The target is UPF0102 protein GCM10007966_14210, from bacteria.

Target sequence: MSQQIGFAAEEEAKEHLISQGLKLIETNYRSKLGEIDLIMRDKDYLVFIEVRARASKAYGGALASVNYQKQQKLIKTALFYLMQKKIHHNLPIRFDVVSLEGKPYQINWIKNAFGVGL

Starting binder sequence: SQEEAEAEDARMAEILMELVKAAFRTDVTLARLREILREAQALLRRAERAGDPGVADEVRSFIEFVKLKIRAMQ

Folding the sequences together gives this model.
Amino acid sequence: MSQQIGFAAEEEAKEHLISQGLKLIETNYRSKLGEIDLIMRDKDYLVFIEVRARASKAYGGALASVNYQKQQKLIKTALFYLMQKKIHHNLPIRFDVVSLEGKPYQINWIKNAFGVGL
Amino acid sequence: SQEEAEAEDARMAEILMELVKAAFRTDVTLARLREILREAQALLRRAERAGDPGVADEVRSFIEFVKLKIRAMQ
């Protein structure tokens, strides 16, 4: 994982999502449980966003690479975020993936890419 | 060693992750929350022994959340 590529990709994803009408709440939330790249509001939804970037198609695209372990870690980190921010009401939440692929980057925004899964 | 401290940090974070998940279950019972509280308090003592103020602070925040939830259900 390259911090330089990750930072640029996150900024580009953030700017794209803002242009689409989402409101930024927080970037790079960190806890001992894990990290969340972007936290935004999309209408009624609180949206937790994973940003993925690949310069090459050789690896099957960034969308295919959010494995189950990563999904579970993001979900648990988001639950901890809700607790820390004292969000106790039934606020709908969503997990999105923004992939930036190729040269130049093509942005693909996958809404509701995975669920909480009880 | 730093490697040992990082491994202990990861183990404690994993325990906290599972407790958070358990406390957020919609079907959680008062009995289960009291168990979770006891486990979180033990985890806090472990974090304090390890000298990890970051983990300890996060566990304290979680303990306060669980206490509030227990109070609301009584």
């Amino acid at each position: 994982m390259s911090q330089q590529i990750g930072f640029a990709a996150e900024e580009e994803a953030k700017e794209h999502l803002i242009s689409q009408g989402l409101k930024l709440i927080e970037t790079n939330y960190r806890s001992k449980l894990g990290e969340i790249d972007l936290i935004m509001r999309d209408k009624d939804y609180l949206v937790f966003i994973e940003v993925r970037a690949r310069a090459s198609k050789a690896y099957g695209g960034a969308l295919a690479s959010v494995n189950y372990q990563k999904q579970q870690k993001l979900i648990k980190t988001a639950l901890f975020y809700l607790m820390q921010k004292k969000i106790h009401h039934n606020l709908p939440i969503r997990f999105d993936v923004v992939s930036l692929e190729g040269k130049p980057y093509q942005i693909n925004w996958i809404k509701n890419a995975f669920g909480v899964g009880l | 060693s730093q490697e040992e401290a990082e491994a202990e940090d990861a183990r404690m974070a994993e325990i906290l992750m599972e407790l958070v998940k358990a406390a957020f279950r919609t079907d959680v019972t008062l009995a289960r929350l009291r168990e979770i509280l006891r486990e979180a308090q033990a985890l806090l003592r472990r974090a304090e022994r390890a000298g990890d103020p970051g983990v300890a602070d996060e566990v304290r925040s979680f303990i306060e959340f669980v206490k509030l939830k227990i109070r609301a259900m009584q």

All structures and changes in binding described here are computed predictions, not laboratory measurements.

## Variant 1: F65→V

Problem: The starting binder is our first parent sequence. On its helix 3, F65 rests against the target's M83 and H88. What does F65→V do?

Solution: Computed binding goes down, and F65 stays. The variant cannot be placed reliably on the target, so its contacts are unknown. Valine may simply be too short to cover the surface that the ring reaches.

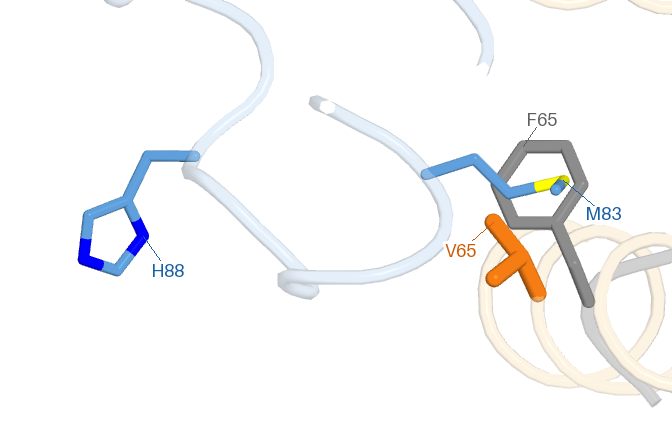
F65→V beside target M83 and H88, with the old side chain gray, the new one orange and target residues blue. Throughout, dashed lines are the polar contacts of just the one model drawn; the discussion ignores those that don't recur across predictions.

## Variant 2: S61→Q

Problem: One turn earlier on helix 3, S61 only grazes the target's M83 and Q84. How does a longer polar side chain fare in S61→Q?

Solution: It ranks far better and becomes the parent sequence. Q61 forms a hydrogen bond with target Q84, probably because glutamine spans a gap that serine cannot. The gain comes even though binder F65 loses its contact with target H88.

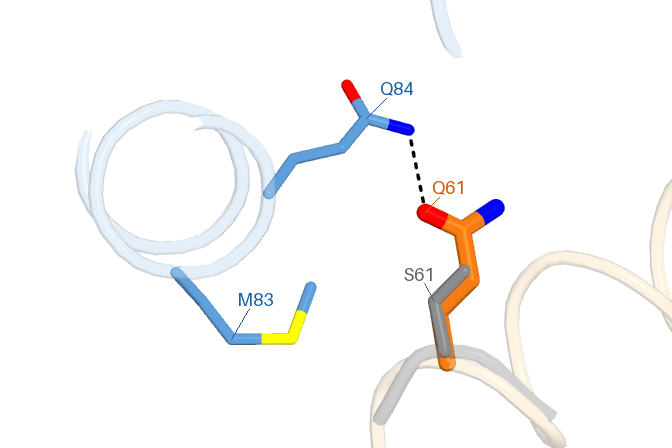
S61→Q with target M83 and Q84.

## Variant 3: D9→E

Problem: On binder helix 1, D9 forms a salt bridge with K32 in a target loop. D9→E keeps the charge and adds a methylene group. Does that matter?

Solution: Computed binding goes up, and E9 is carried forward. It keeps the salt bridge and also lies against K32. The extra length likely lets it meet the lysine more comfortably.

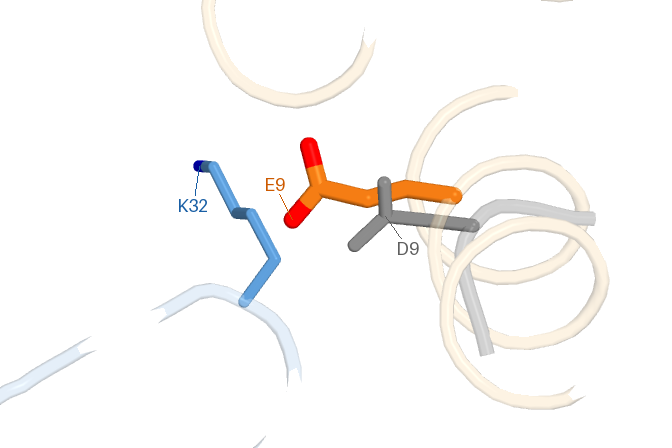
D9→E beside target K32.

## Variant 4: E58→D

Problem: E58, on binder helix 3, contacts the target's S31, K32 and F80 and hydrogen-bonds to the K32 backbone. What follows from shortening it with E58→D?

Solution: The variant ranks far worse and is set aside. Of those contacts, D58 retains only F80, and the hydrogen bond from binder Q61 to target Q84 also disappears. Aspartate apparently cannot carry its carboxylate as far as the loop backbone.

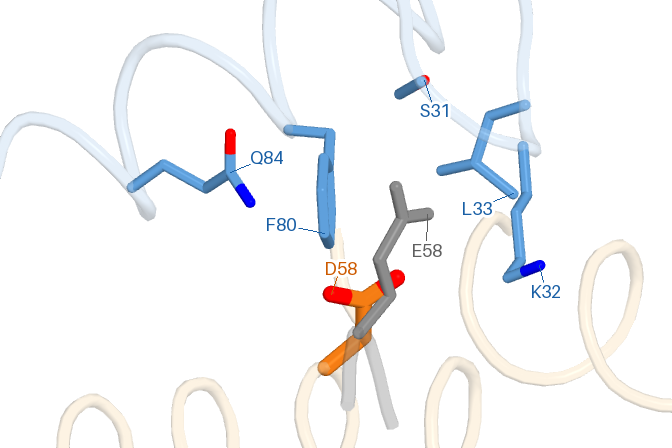
E58→D among target S31, K32, L33, F80 and Q84.

## Variant 5: Q61→A

Problem: Binder Q61 hydrogen-bonds to target Q84. Alanine is small and generally favors helices. Where does Q61→A rank?

Solution: Far worse than the parent sequence, which keeps Q61. Alanine's side chain cannot make the hydrogen bond and only brushes target M83. Together with the serine comparison, this suggests that the position needs a polar group with enough reach.

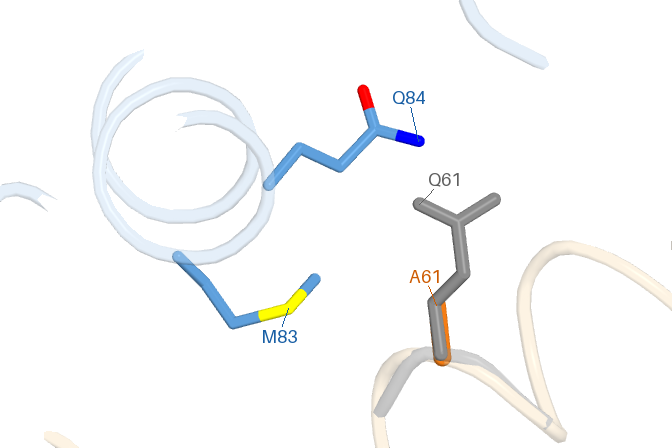
Q61→A near target M83 and Q84.

## Variant 6: L16→M

Problem: L16, on binder helix 1, sits against L33 in the target loop. Can one hydrophobic residue stand in for another in L16→M?

Solution: Computed binding goes down sharply, so L16 remains. M16 still meets L33, and binder M17 gains a contact with target K73, so the contacts do not explain the drop. Perhaps the more flexible methionine costs more to hold in place.

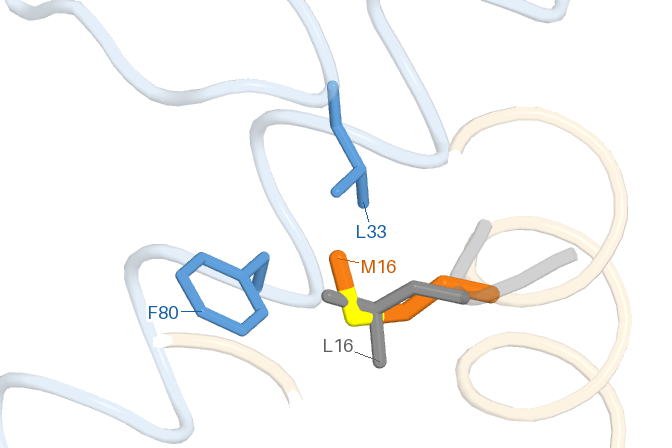
L16→M with target L33 and F80.

## Variant 7: F62→Y

Problem: In the parent sequence, F62 on helix 3 makes only glancing contact with target M83. What does adding a hydroxyl through F62→Y bring?

Solution: The variant ranks worse, and phenylalanine is retained. Y62 actually makes fuller contact with M83, which does not account for the loss. One possibility is that the hydroxyl gives up water without finding a new partner.

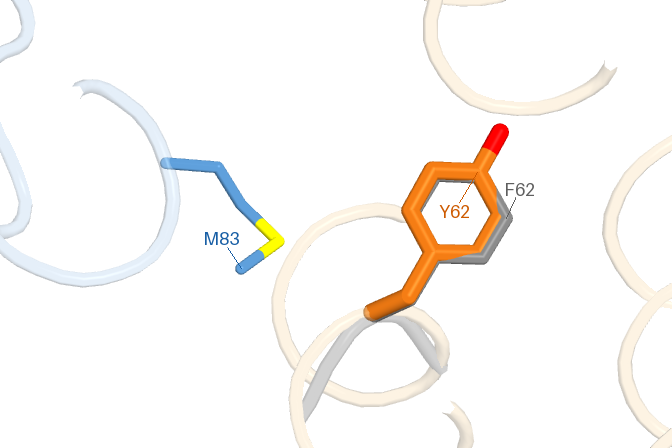
F62→Y beside target M83.

## Variant 8: E9→Y

Problem: Binder E9 lies against target K32 and pairs with its charge. Aromatic rings can also interact with lysine. How does E9→Y compare?

Solution: Computed binding goes down a long way, and the substitution is dropped. Y9 finds no lasting contact with the target, and a new salt bridge between binder E14 and target K76 does not compensate. The bulky, rigid ring may be unable to settle beside K32.

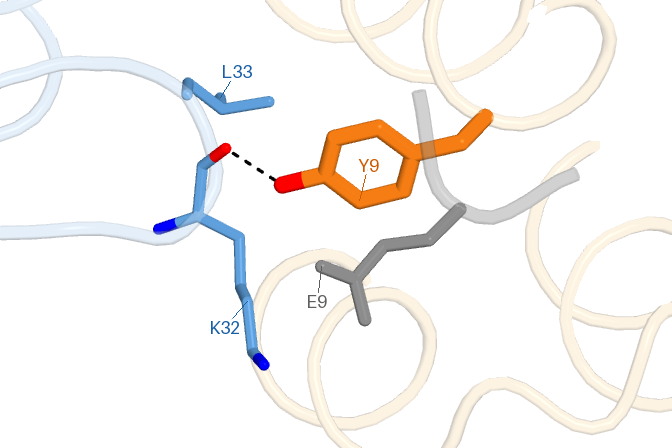
E9→Y with target K32 and L33.

## Variant 9: E58→T

Problem: Binder E58 touches target S31, K32 and F80 and bonds to the K32 backbone. Threonine can form hydrogen bonds too. What happens with E58→T?

Solution: It ranks far worse, leaving E58 in place. No dependable arrangement of the complex emerges, so new contacts cannot be assigned. A short, branched, uncharged side chain plausibly falls short of the loop.

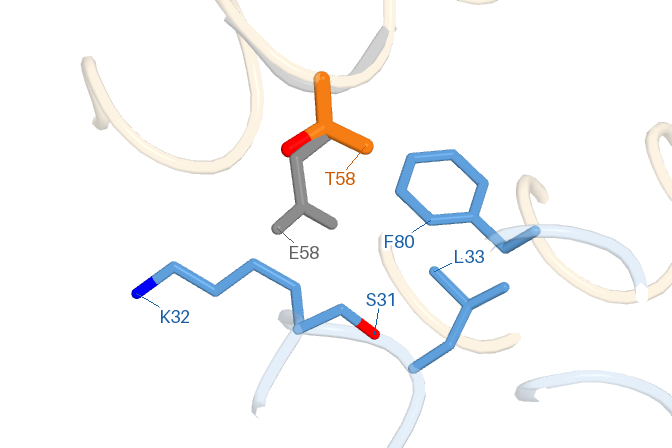
E58→T, overlaid on the parent sequence's pose, with target S31, K32, L33 and F80.

## Variant 10: A13→L

Problem: A13, on binder helix 1, scarcely reaches the target's K32 and L33. What comes of offering them more hydrophobic surface with A13→L?

Solution: Computed binding goes down steeply, and A13 stays. L13 does contact both residues, but binder E9 and V55 no longer nestle against K32. The added bulk seems to crowd its neighbors away from the loop.

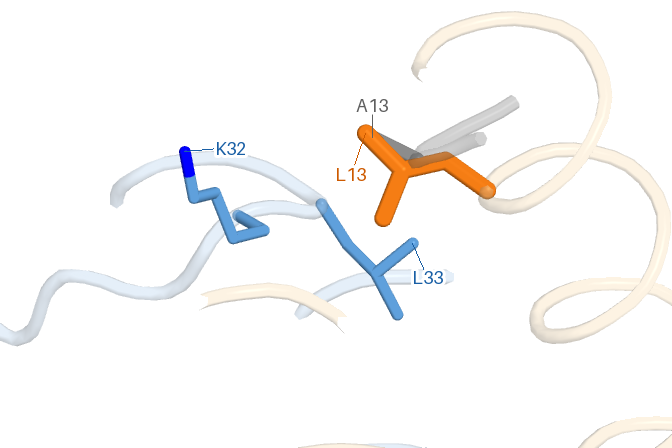
A13→L facing target K32 and L33.

## Variant 11: E58→M

Problem: Binder E58 spans target S31, K32 and F80, with its hydrogen bond to the loop backbone. E58→M offers similar length without the carboxylate. What would you expect?

Solution: This variant ranks far worse and is not kept. M58 contacts target L33 and F80 but lacks the hydrogen bond, while binder L16 loses target L33 and binder V55 loses target K32. Taken with aspartate and threonine, this suggests that both glutamate's reach and its polar tip matter.

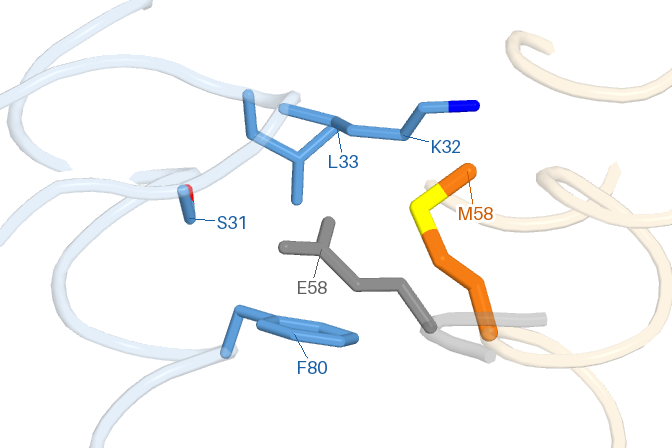
E58→M among target S31, K32, L33 and F80.

## Variant 12: L68→R

Problem: L68, on binder helix 3, has no consistent contact with the target. Does L68→R make a difference?

Solution: Computed binding goes up, and R68 joins the parent sequence. Arginine has no stable target partner either, so the contacts offer no explanation. A charged residue may suit this part of the binder's own surface better than leucine.

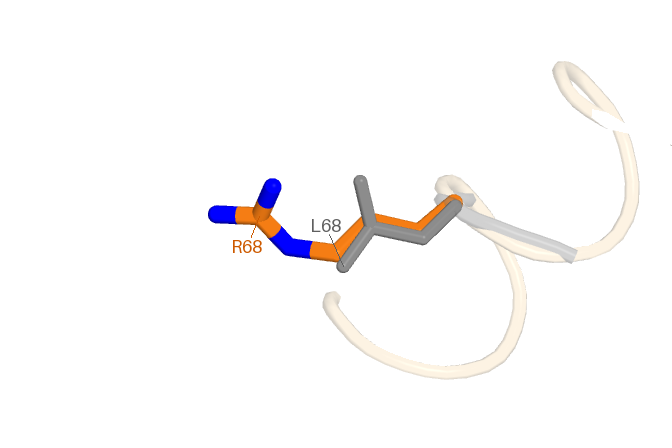
L68→R, with no target residue close enough to be drawn.

## Variant 13: M17→G

Problem: M17, on binder helix 1, leans on the target's L33 and K76. What is the effect of removing its side chain with M17→G?

Solution: The variant ranks better and becomes the parent sequence. G17 hardly meets either residue, but binder K21 gains a hydrogen bond to target Q72. Although glycine usually destabilizes helices, the space it frees here may let helix 1 sit more favorably.

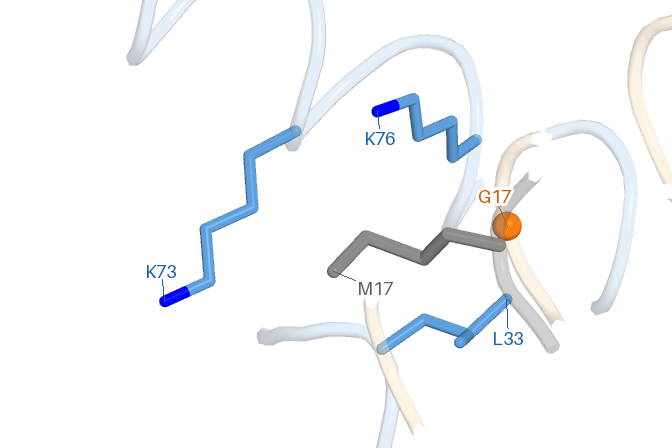
M17→G with target L33, K73 and K76.

## Variant 14: G54→A

Problem: Another binder glycine, G54 on helix 3, lightly brushes target K32. What does a methyl group contribute in G54→A?

Solution: Computed binding is about unchanged, and G54 is kept. A54 makes the same marginal contact, so the methyl appears to fit without adding anything useful.

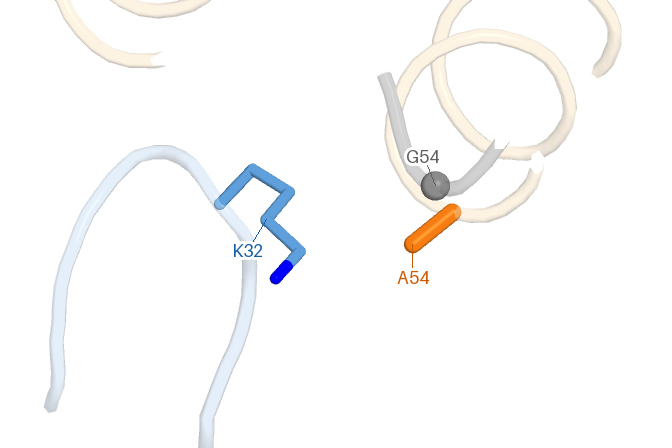
G54→A near target K32.

## Variant 15: E9→M

Problem: Binder E9 has both close contact and a salt bridge with target K32. How does the flexible but uncharged side chain of E9→M perform?

Solution: It ranks about the same, and the parent sequence stands. M9 has no persistent target contact, which suggests that the salt bridge contributes little overall. Methionine may bend out of the way where tyrosine cannot.

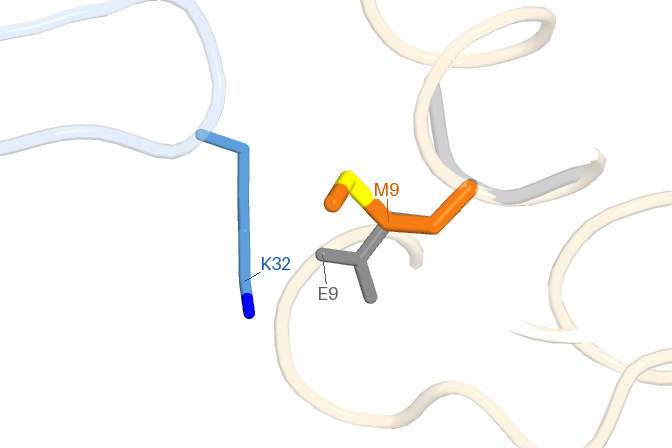
E9→M with target K32.

## Variant 16: E9→Q

Problem: E9→Q keeps the shape of the binder glutamate that pairs with target K32, but makes its tip a neutral amide. How does computed binding respond?

Solution: It holds roughly level, and E9 stays. Q9 only skims K32. Since glutamate, methionine and glutamine rank alike, a fairly long, flexible side chain seems more important here than charge.

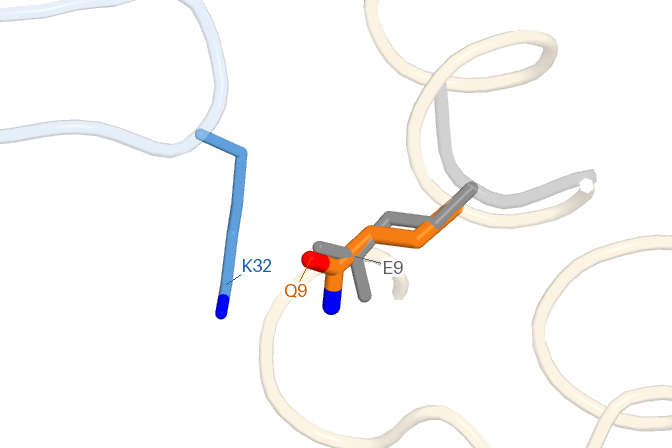
E9→Q beside target K32.

## Variant 17: G54→D

Problem: Binder G54 is just within reach of target K32. What results when G54→D places a negative charge there?

Solution: The ranking hardly moves, and the substitution is not adopted. D54 does rest against K32 and forms a salt bridge with it. The attraction may be offset by the cost of taking the charges out of water.

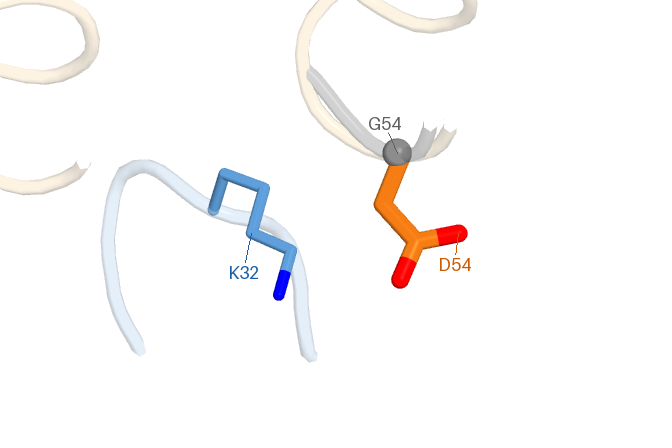
G54→D next to target K32.

## What this target wants from a binder

The best design overall is variant 13, which carries D9→E, M17→G, S61→Q and L68→R. It ranks far better than the starting binder, and its interface is predicted with confidence.

Final binder sequence: SQEEAEAEEARMAEILGELVKAAFRTDVTLARLREILREAQALLRRAERAGDPGVADEVRQFIEFVKRKIRAMQ

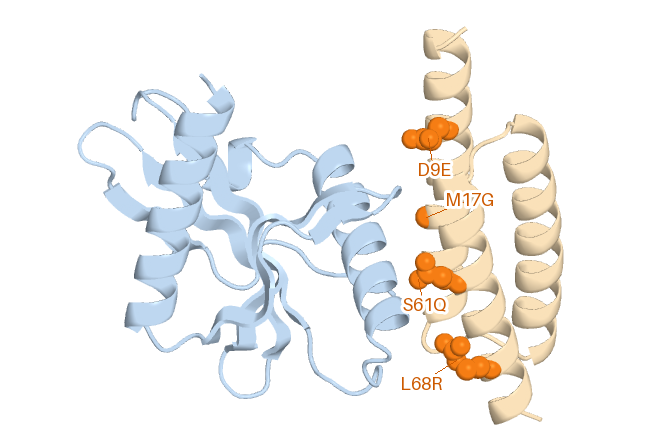
The final complex, with the target pale blue, the binder pale orange and side chains that differ from the start as orange spheres.

At the target's S31–L33 loop, the predictions favor glutamate at binder position 58, long enough to contact target F80 and hydrogen-bond to the K32 backbone. They also favor leucine at 16 against target L33, a small residue at 13, and a flexible side chain at 9, where charge appears optional.

Along the target's helices, they favor glutamine at binder position 61 to reach Q84, and phenylalanines at 62 and 65 against M83. Glycine is preferred to methionine at 17, accompanied by a hydrogen bond from binder K21 to target Q72. Binder V20 and F24 cover target L79, F80, L82 and M83, binder E18 pairs with target K76, and binder V55 meets target K32, though no variant tests these four. Away from direct contact, arginine outranks leucine at 68.

The predictions argue against shortening binder residues 58, 61 or 65, and against methionine at 16 or 58, tyrosine at 9 or 62, and leucine at 13. An added contact alone does not ensure higher computed binding, so each substitution is best judged together with its effect on its neighbors.